The starting design is a 63-residue minibinder that lies against the protein-export protein SecB with two helices. Its structure, those of its variants and all effects on binding described here are computed, not measured.

SecB sequence: MSEENQVAQEEQAQPVFAVQKLYVTDISLESPNAPNSFMEQGEPEFNIQFRNQARSFDNGFFEASLTVTATAKVEDRTVFLVEVTQAGLFQIENVPETELDPLLGIGCPSILFPYLREAVSDLTTRAGFPPLVLQPINFEAIYIQQRQQAAAQQANEQTTH

Starting design: SYYYEEVMINMRIQRAATEAIELLAQTDDEELRAALEAEIERLEEAEDEQHREMRRRHPALRR

Computed backbone of the complex, before any changes:
Amino acid sequence: MSEENQVAQEEQAQPVFAVQKLYVTDISLESPNAPNSFMEQGEPEFNIQFRNQARSFDNGFFEASLTVTATAKVEDRTVFLVEVTQAGLFQIENVPETELDPLLGIGCPSILFPYLREAVSDLTTRAGFPPLVLQPINFEAIYIQQRQQAAAQQANEQTTH
Amino acid sequence: SYYYEEVMINMRIQRAATEAIELLAQTDDEELRAALEAEIERLEEAEDEQHREMRRRHPALRR
């Protein structure tokens, strides 16, 4: 096994997936109704939305990012609005072509998410509220759902045109 | 590389959890539902352990 690993590296390139750097590219906090919002009665309702993106650089490097927008409201008054984009520079080389899209759409966001979660909790704490802790996300489920919706839309377009 | 194998394992765990959740939504069998719920919990714990080990072994991921 160890001899085969060395030989494979010399005859065939080994797959690489490496995190080169983790960083935040956008961070914002608004608390537009402070200090009144600290005195309000009632439980806040949260609206939390995610979006992920990836783009290629040269020589097998990719920037993947995960953005969350979290809004807390009591009745129709905003308590806070938080937006954070957590990004990473990833090196992905010598992987089968069928693996690249899942690595960018599932693997990278899964690595980024704990850092995004921490940033959101830190921001809401700095704003004087109990920390907002983002619930776990299954990025594989989201990825598959997106592919199924795209396939259904293409089938519908072919039948309507 | 070490990240490649760990990421692939992580994605397989997420896939298994997704499949179990889908089956859970499709059945009324109480025994099967209980087994699927236990499997989902086990898979979530396995994913958490993978993330902790990855961060422990790779200082660039510690923040």
């Amino acid at each position: 096994m160890s001899e085969e690993n060395q030989v494979a590296q010399e005859e065939q390139a080994q797959p690489v997936f490496a995190v080169q750097k983790l960083y935040v590219t956008d961070i914002s906090l608004e608390s537009p109704n402070a200090p009144n919002s600290f005195m309000e009665q009632g439980e806040p309702e949260f609206n939390i939305q995610f979006r992920n993106q990836a783009r290629s650089f040269d020589n097998g490097f990719f920037e993947a990012s995960l953005t969350v927008t979290a809004t807390a409201k009591v009745e129709d008054r905003t308590v806070f609005l938080v937006e954070v984009t957590q990004a990473g520079l990833f090196q992905i080389e010598n992987v089968p072509e069928t693996e690249l899209d899942p690595l960018l759409g599932i693997g990278c966001p899964s690595i980024l998410f704990p850092y995004l979660r921490e940033a959101v909790s830190d921001l809401t704490t700095r704003a004087g509220f109990p920390p907002l802790v983002l619930q776990p996300i299954n990025f594989e489920a989201i990825y598959i759902q997106q592919r199924q919706q795209a396939a259904a839309q293409q089938a519908n377009e072919q039948t309507t045109h | 590389s070490y990240y490649y194998e760990e990421v692939m394992i992580n994605m397989r765990i997420q896939r298994a959890a997704t499949e179990a959740i889908e089956l859970l939504a499709q059945t009324d069998d109480e025994e099967l539902r209980a087994a699927l719920e236990a499997e989902i919990e086990r898979l979530e714990e396995a994913e958490d352990e993978q993330h902790r080990e990855m961060r422990r072994r790779h200082p660039a991921l510690r923040r």

The binder's N-terminal loop runs beside the SecB strand at V16 to V19. Its first helix crosses a largely nonpolar target surface around F17, L103 and I106, then reaches the polar S110, N138 and E140. The second helix passes SecB P114, and the C-terminal loop returns to the target's V19 and Y115. Each candidate is made from, and compared with, the best design so far, called the working design.

## Candidate 1: I21Q and R63M

Binder I21, in the first helix, has no steady target contact, while the terminal R63 only grazes SecB Y115 and E118. With glutamine and methionine in their places, the candidate comes out ahead in the prediction and becomes the working design. Q21 brushes target N138 and M63 brushes Y115. Elsewhere, binder N10 gains a hydrogen bond to SecB S110 and binder R55 a salt bridge to E118, although binder Q14 stops packing against E140. These indirect gains may explain the result, but neither replacement can be credited alone.

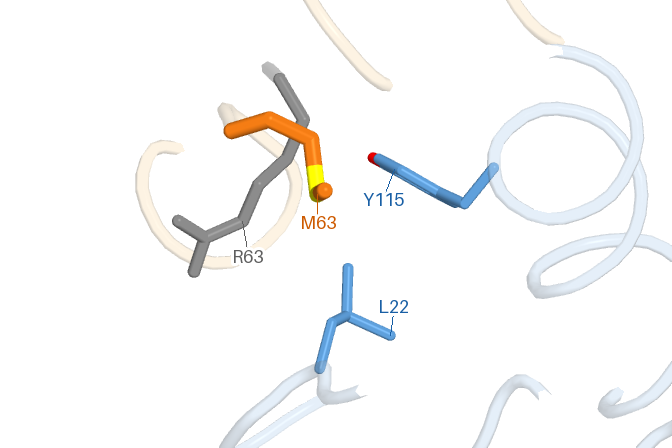
R63M beside SecB L22 and Y115, with the old side chain gray, the new one orange and target residues blue. In every panel, a dashed line is a polar contact in that particular model; some don't hold up in repeat predictions, and the text doesn't count them.

## Candidate 2: L61D

In the binder's C-terminal loop, L61 rests against SecB V19 and hydrogen-bonds through its backbone to Y115. Aspartate here is about level by the score and is not kept. D61 has no steady contact, but binder H58 now packs against V19, which may compensate.

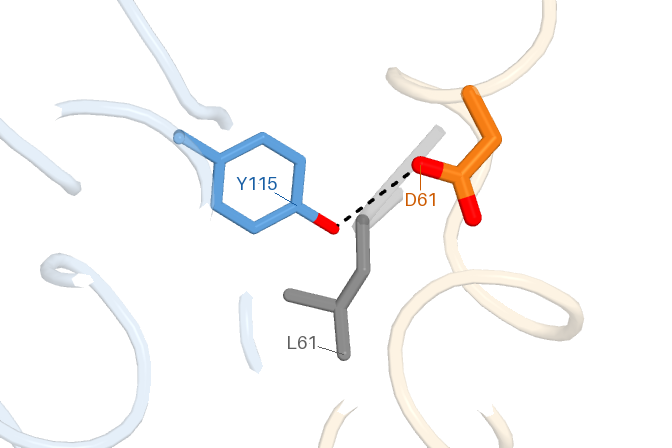
L61D near SecB Y115, with the old binder laid onto the new pose.

## Candidate 3: R15V

Binder R15, in the first helix, lies against SecB E140 and forms a salt bridge with it. The valine replacement comes out far behind in the prediction, with no reliable placement on the target. A short, uncharged side chain cannot pair with the glutamate, which is the likely cause; valine also favors helices less than arginine does.

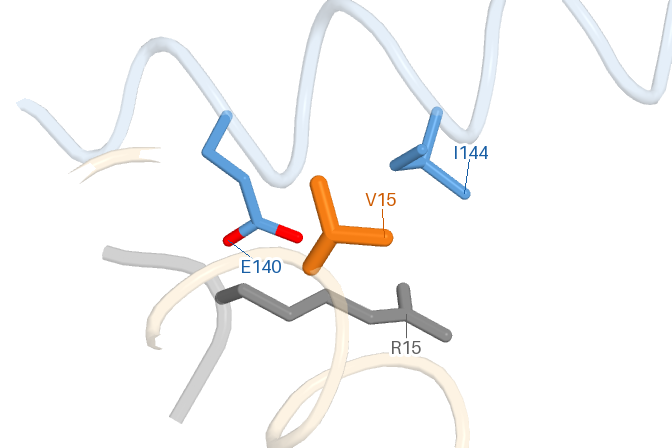
R15V with SecB E140 and I144.

## Candidate 4: L61Q

Glutamine now replaces binder L61, the loop residue touching SecB V19 and Y115. The prediction is essentially unchanged, and leucine stays. Q61 trades those contacts for a hydrogen bond to target K21, suggesting that this position can accommodate a polar side chain.

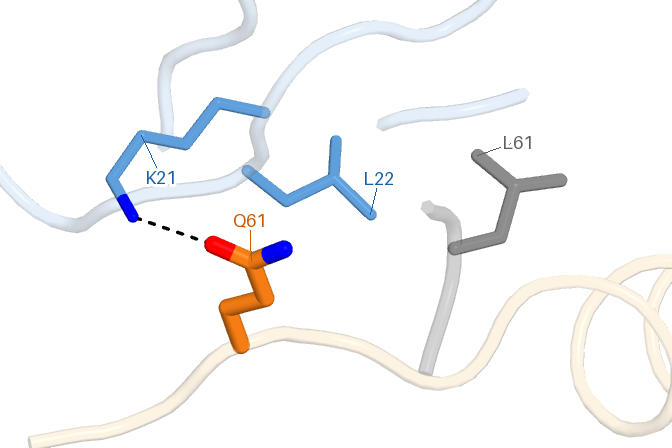
L61Q near SecB K21 and L22, with the old binder laid onto the new pose.

## Candidate 5: Y4V and E44D

Binder Y4 begins the first helix, packing against SecB P15, F17, V95 and E99 and hydrogen-bonding to E99. Binder E44, in the second helix, touches target P136. Shortening both gives a candidate that is inferior by the score and whose pose is uncertain. Loss of the tyrosine's broad ring and hydroxyl is a plausible cause, though its effect cannot be separated from that of E44D.

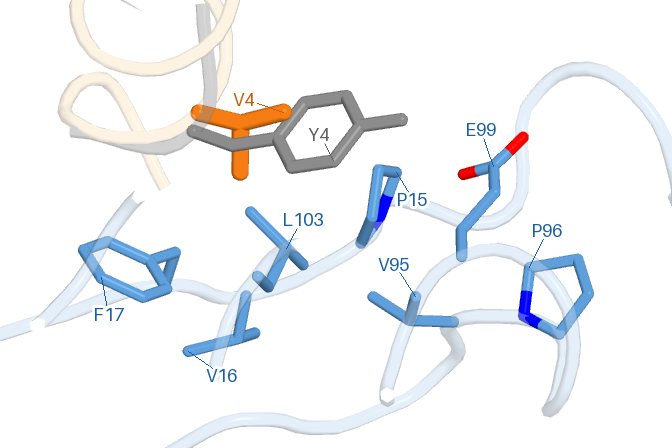
Y4V among SecB residues including P15, F17, V95 and E99.

## Candidate 6: T18D

From the first helix, binder T18 hydrogen-bonds to SecB N138 and E140. Aspartate puts the candidate far behind in the prediction, and no dependable pose emerges. A negative charge beside the target's E140 probably turns a hydrogen-bonding partnership into repulsion.

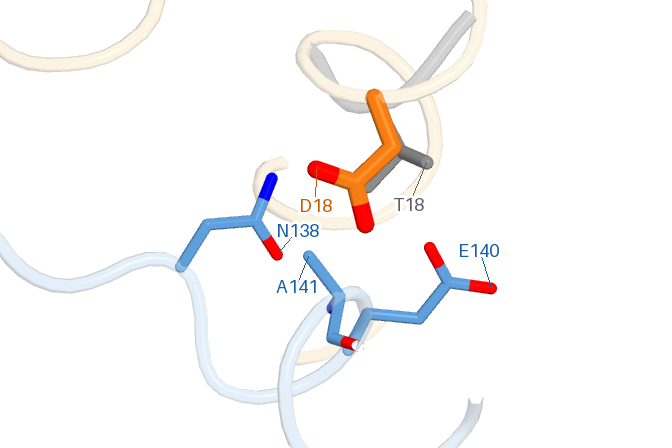
T18D near SecB N138, E140 and A141, with the variant laid onto the earlier design's pose.

## Candidate 7: M11I

Binder M11 extends from the first helix onto SecB P102, L103, I106 and G107. Isoleucine roughly ties with it by the score, so methionine is retained. I11 keeps this packing except at P102, and binder M8 picks up L103. The bonds from binder T18 to target E140 and from binder R55 to target E118 lapse. An aliphatic side chain of similar size appears adequate for this nonpolar patch.

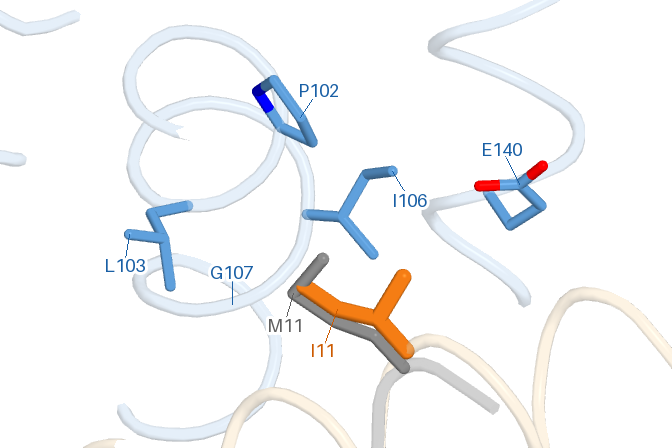
M11I with SecB P102, L103, I106, G107 and E140.

## Candidate 8: M11R and R62K

Arginine replaces binder M11 on the patch around SecB L103 and I106, and lysine replaces binder R62, a loop residue in only glancing contact with target Y115. By the score the pair is far inferior, and the complex cannot be modelled with confidence. Placing a charge against a nonpolar surface seems the likelier cause, although neither replacement is tested alone.

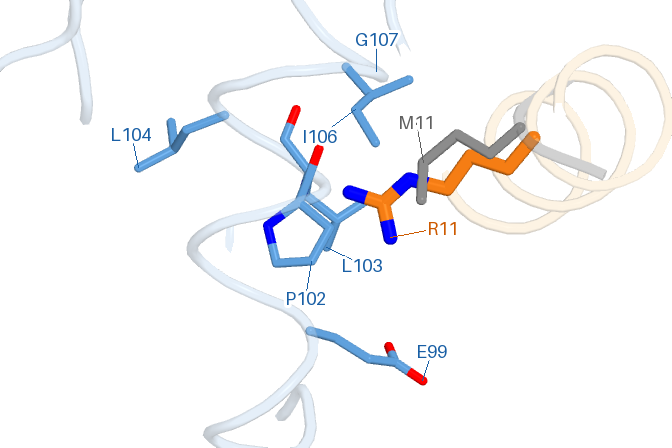
M11R near SecB P102, L103, I106 and G107, with the variant laid onto the earlier design's pose.

## Candidate 9: V7L

Binder V7, in the first helix, sits against the ring of SecB F17. Leucine, a carbon larger, comes out far behind in the prediction and leaves the binder without a trustworthy pose. Since both side chains are hydrophobic, size or shape is the probable difficulty: there may be little room between the helix and the target here.

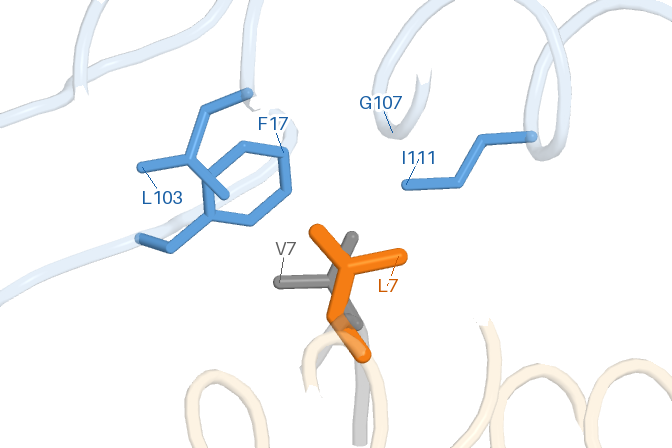
V7L with SecB F17, L103, G107 and I111.

## Candidate 10: Y3M

In the binder's N-terminal loop, Y3 lies against SecB F17 and A18. With methionine the candidate is far superior by the score and becomes the working design. M3 packs against target F17 and V19 and forms a backbone-to-backbone hydrogen bond with F17, while binder Y2 takes up contact with A18. The slimmer, flexible side chain may let the loop settle close enough to pair with the target strand.

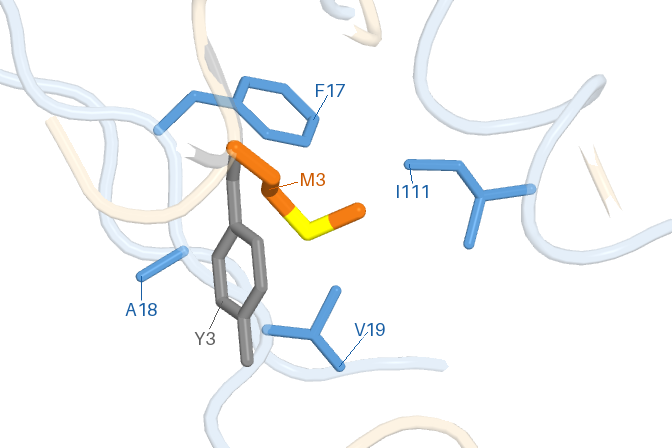
Y3M beside SecB F17, A18, V19 and I111.

## Candidate 11: M3H and Q21V

Histidine replaces binder M3, which engages SecB F17 and V19, and valine replaces binder Q21, which currently has no stable partner on the target. This candidate comes out behind in the prediction. H3 packs against target F17 and A18 and hydrogen-bonds to the V19 backbone, but the backbone pairing with F17 is gone. Binder V21 makes no steady contact, binder V7 gains L103 and G107, and binder E44 leaves P136. The lost pairing may matter most, though a contribution from Q21V cannot be excluded.

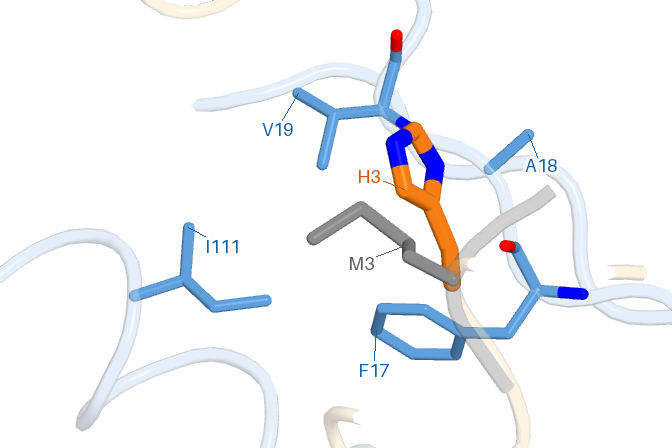
M3H beside SecB F17, A18, V19 and I111.

## Candidate 12: Y2N

Binder Y2, also in the N-terminal loop, leans on SecB A18. Asparagine comes out ahead in the prediction and is carried forward. N2 packs against target V16 and hydrogen-bonds to the backbone of P15 and F17. Its small amide seems well suited to exposed backbone, apparently outweighing the packing lost between binder E44 and target P136 and between binder H51 and target P114.

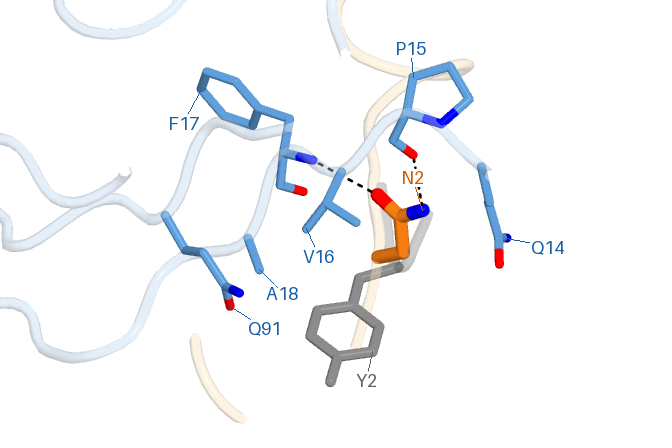
Y2N with SecB residues including P15, V16, F17 and A18.

## Candidate 13: E47F and A60S

Binder E47, in the second helix, skims SecB S110, and binder A60, in the C-terminal loop, touches V19. Phenylalanine and serine leave the prediction about where it was and are not adopted. F47 packs against S110, S60 hydrogen-bonds to the V19 backbone, and binder H51 regains target P114. These gains may be offset by lost hydrogen bonds from binder N10 to S110 and from binder Q14 to the backbone of target E140.

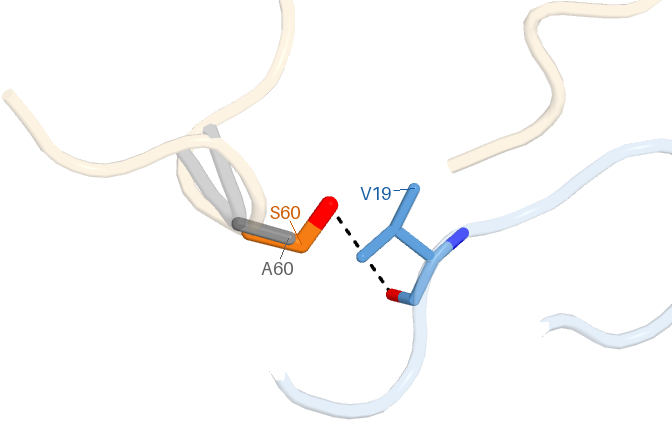
A60S next to SecB V19.

## Candidate 14: V7Y and M11F

Aromatic rings replace binder V7, which touches SecB F17, and binder M11, which covers P102, L103, I106 and G107. The result is far inferior by the score. Y7 reaches target F17, L103 and G107, whereas F11 keeps only I106 and adds E140. Binder N10 loses its hydrogen bond to target S110, as does binder Q14 to the F139 backbone. The added bulk probably disturbs the seating of the first helix, although each ring's share is unknown.

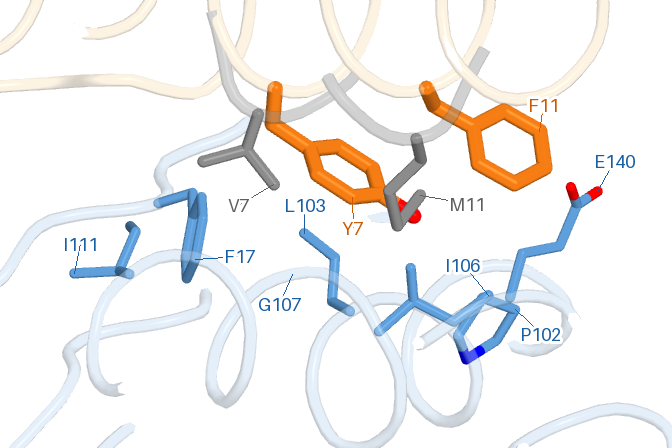
V7Y and M11F with SecB residues including F17, L103, I106, G107 and E140.

## Candidate 15: Q14L

Binder Q14, in the first helix, hydrogen-bonds to SecB S110 and to the backbone of F139 and E140, while its own backbone bonds to N138. Leucine comes out about even in the prediction, so the working design is unchanged. L14 preserves the backbone bond and packs against N138 and E140, and binder N10 loses its bond to S110. The new packing seems roughly to balance the missing hydrogen bonds.

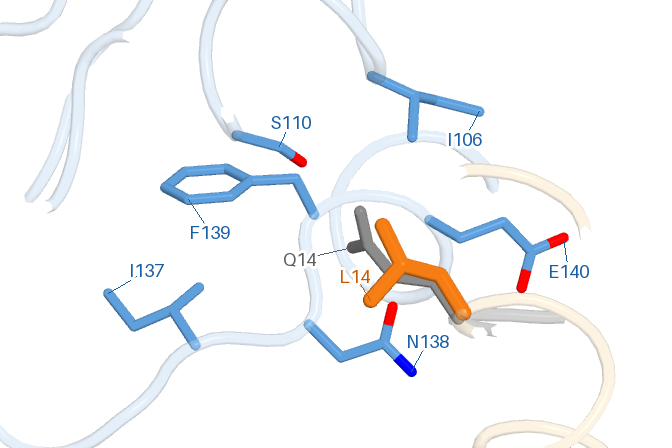
Q14L among SecB residues including S110, N138, F139 and E140.

## Candidate 16: L61I

Binder L61, with its packing against SecB V19 and backbone bond to Y115, is exchanged for its isomer isoleucine. The candidate is inferior by the score. I61 instead packs against Y115, and binder H51 recovers target P114. The contacts do not explain this result, because aspartate and glutamine give up the same leucine contacts without penalty, albeit in an earlier working design.

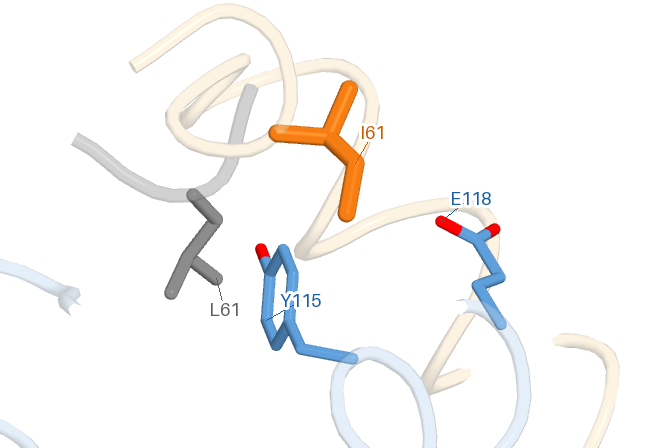
L61I near SecB Y115 and E118, with the old binder laid onto the new pose.

## Candidate 17: Q14L and E44F

Leucine again replaces binder Q14, the partner of SecB S110 and N138 to E140, while phenylalanine replaces binder E44, now without a steady target contact. Together they come out ahead in the prediction, and both are kept. F44 lies across target P136, I137 and N138, and L14 packs against N138 while retaining the backbone bond. Binder V7 gains L103 and G107, binder Q21 hydrogen-bonds to N138, and binder N10 loses S110. Because Q14L alone makes little difference, the gain points to E44F, at least alongside L14, probably through the ring's cover of the target loop.

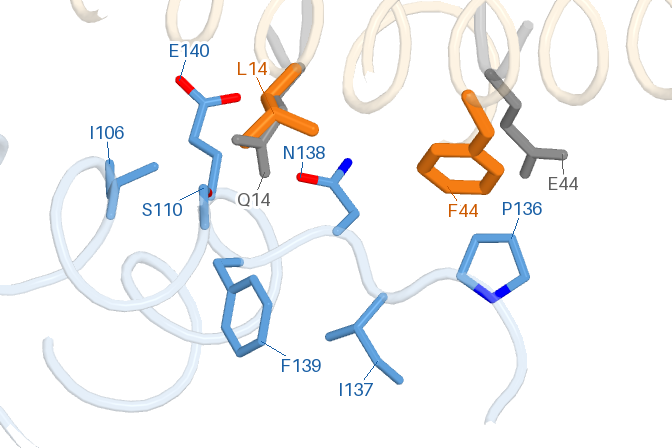
Q14L and E44F with SecB residues including S110, P136, I137 and N138.

## The final design and what SecB asks of a binder

Candidate 17 is the best design overall and is far superior to the start by the score, with a confidently predicted interface. It carries Y2N, Y3M, Q14L, I21Q, E44F and R63M.

Final design: SNMYEEVMINMRILRAATEAQELLAQTDDEELRAALEAEIERLFEAEDEQHREMRRRHPALRM

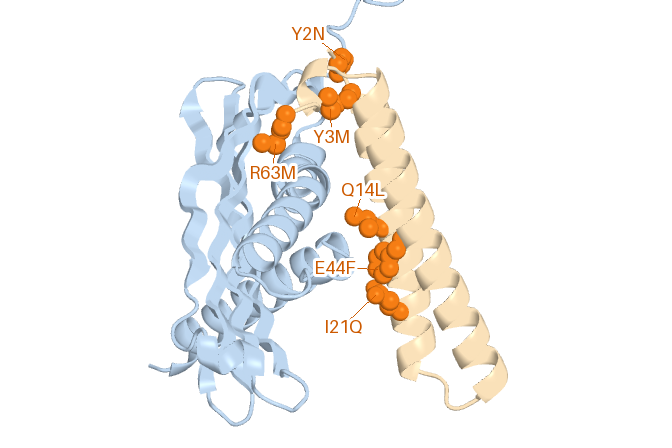
The final complex, with SecB pale blue, the binder pale orange and side chains that differ from the start as orange spheres.

The predictions favor a binder that engages three regions of SecB. Along the target's P15 to V19, they favor a small hydrogen-bonding side chain at binder position 2, a flexible hydrophobic one at 3 that permits backbone pairing, and probably tyrosine at 4. Over the nonpolar surface around SecB L103 and G107, they favor a compact valine at binder position 7 and methionine or isoleucine at 11. Around the target's P136 to E140, they favor an aromatic ring at binder position 44, a positive charge at 15 and a neutral hydrogen-bond donor at 18, while 14 accepts glutamine or leucine.

The changes to avoid, by these predictions, are extra bulk at binder position 7, loss of the arginine at 15 and an acid at 18. Charged or aromatic residues at 11 are also suspect, though they appear only in paired replacements. Binder position 61 tolerates aspartate or glutamine, but the predictions prefer its leucine to isoleucine.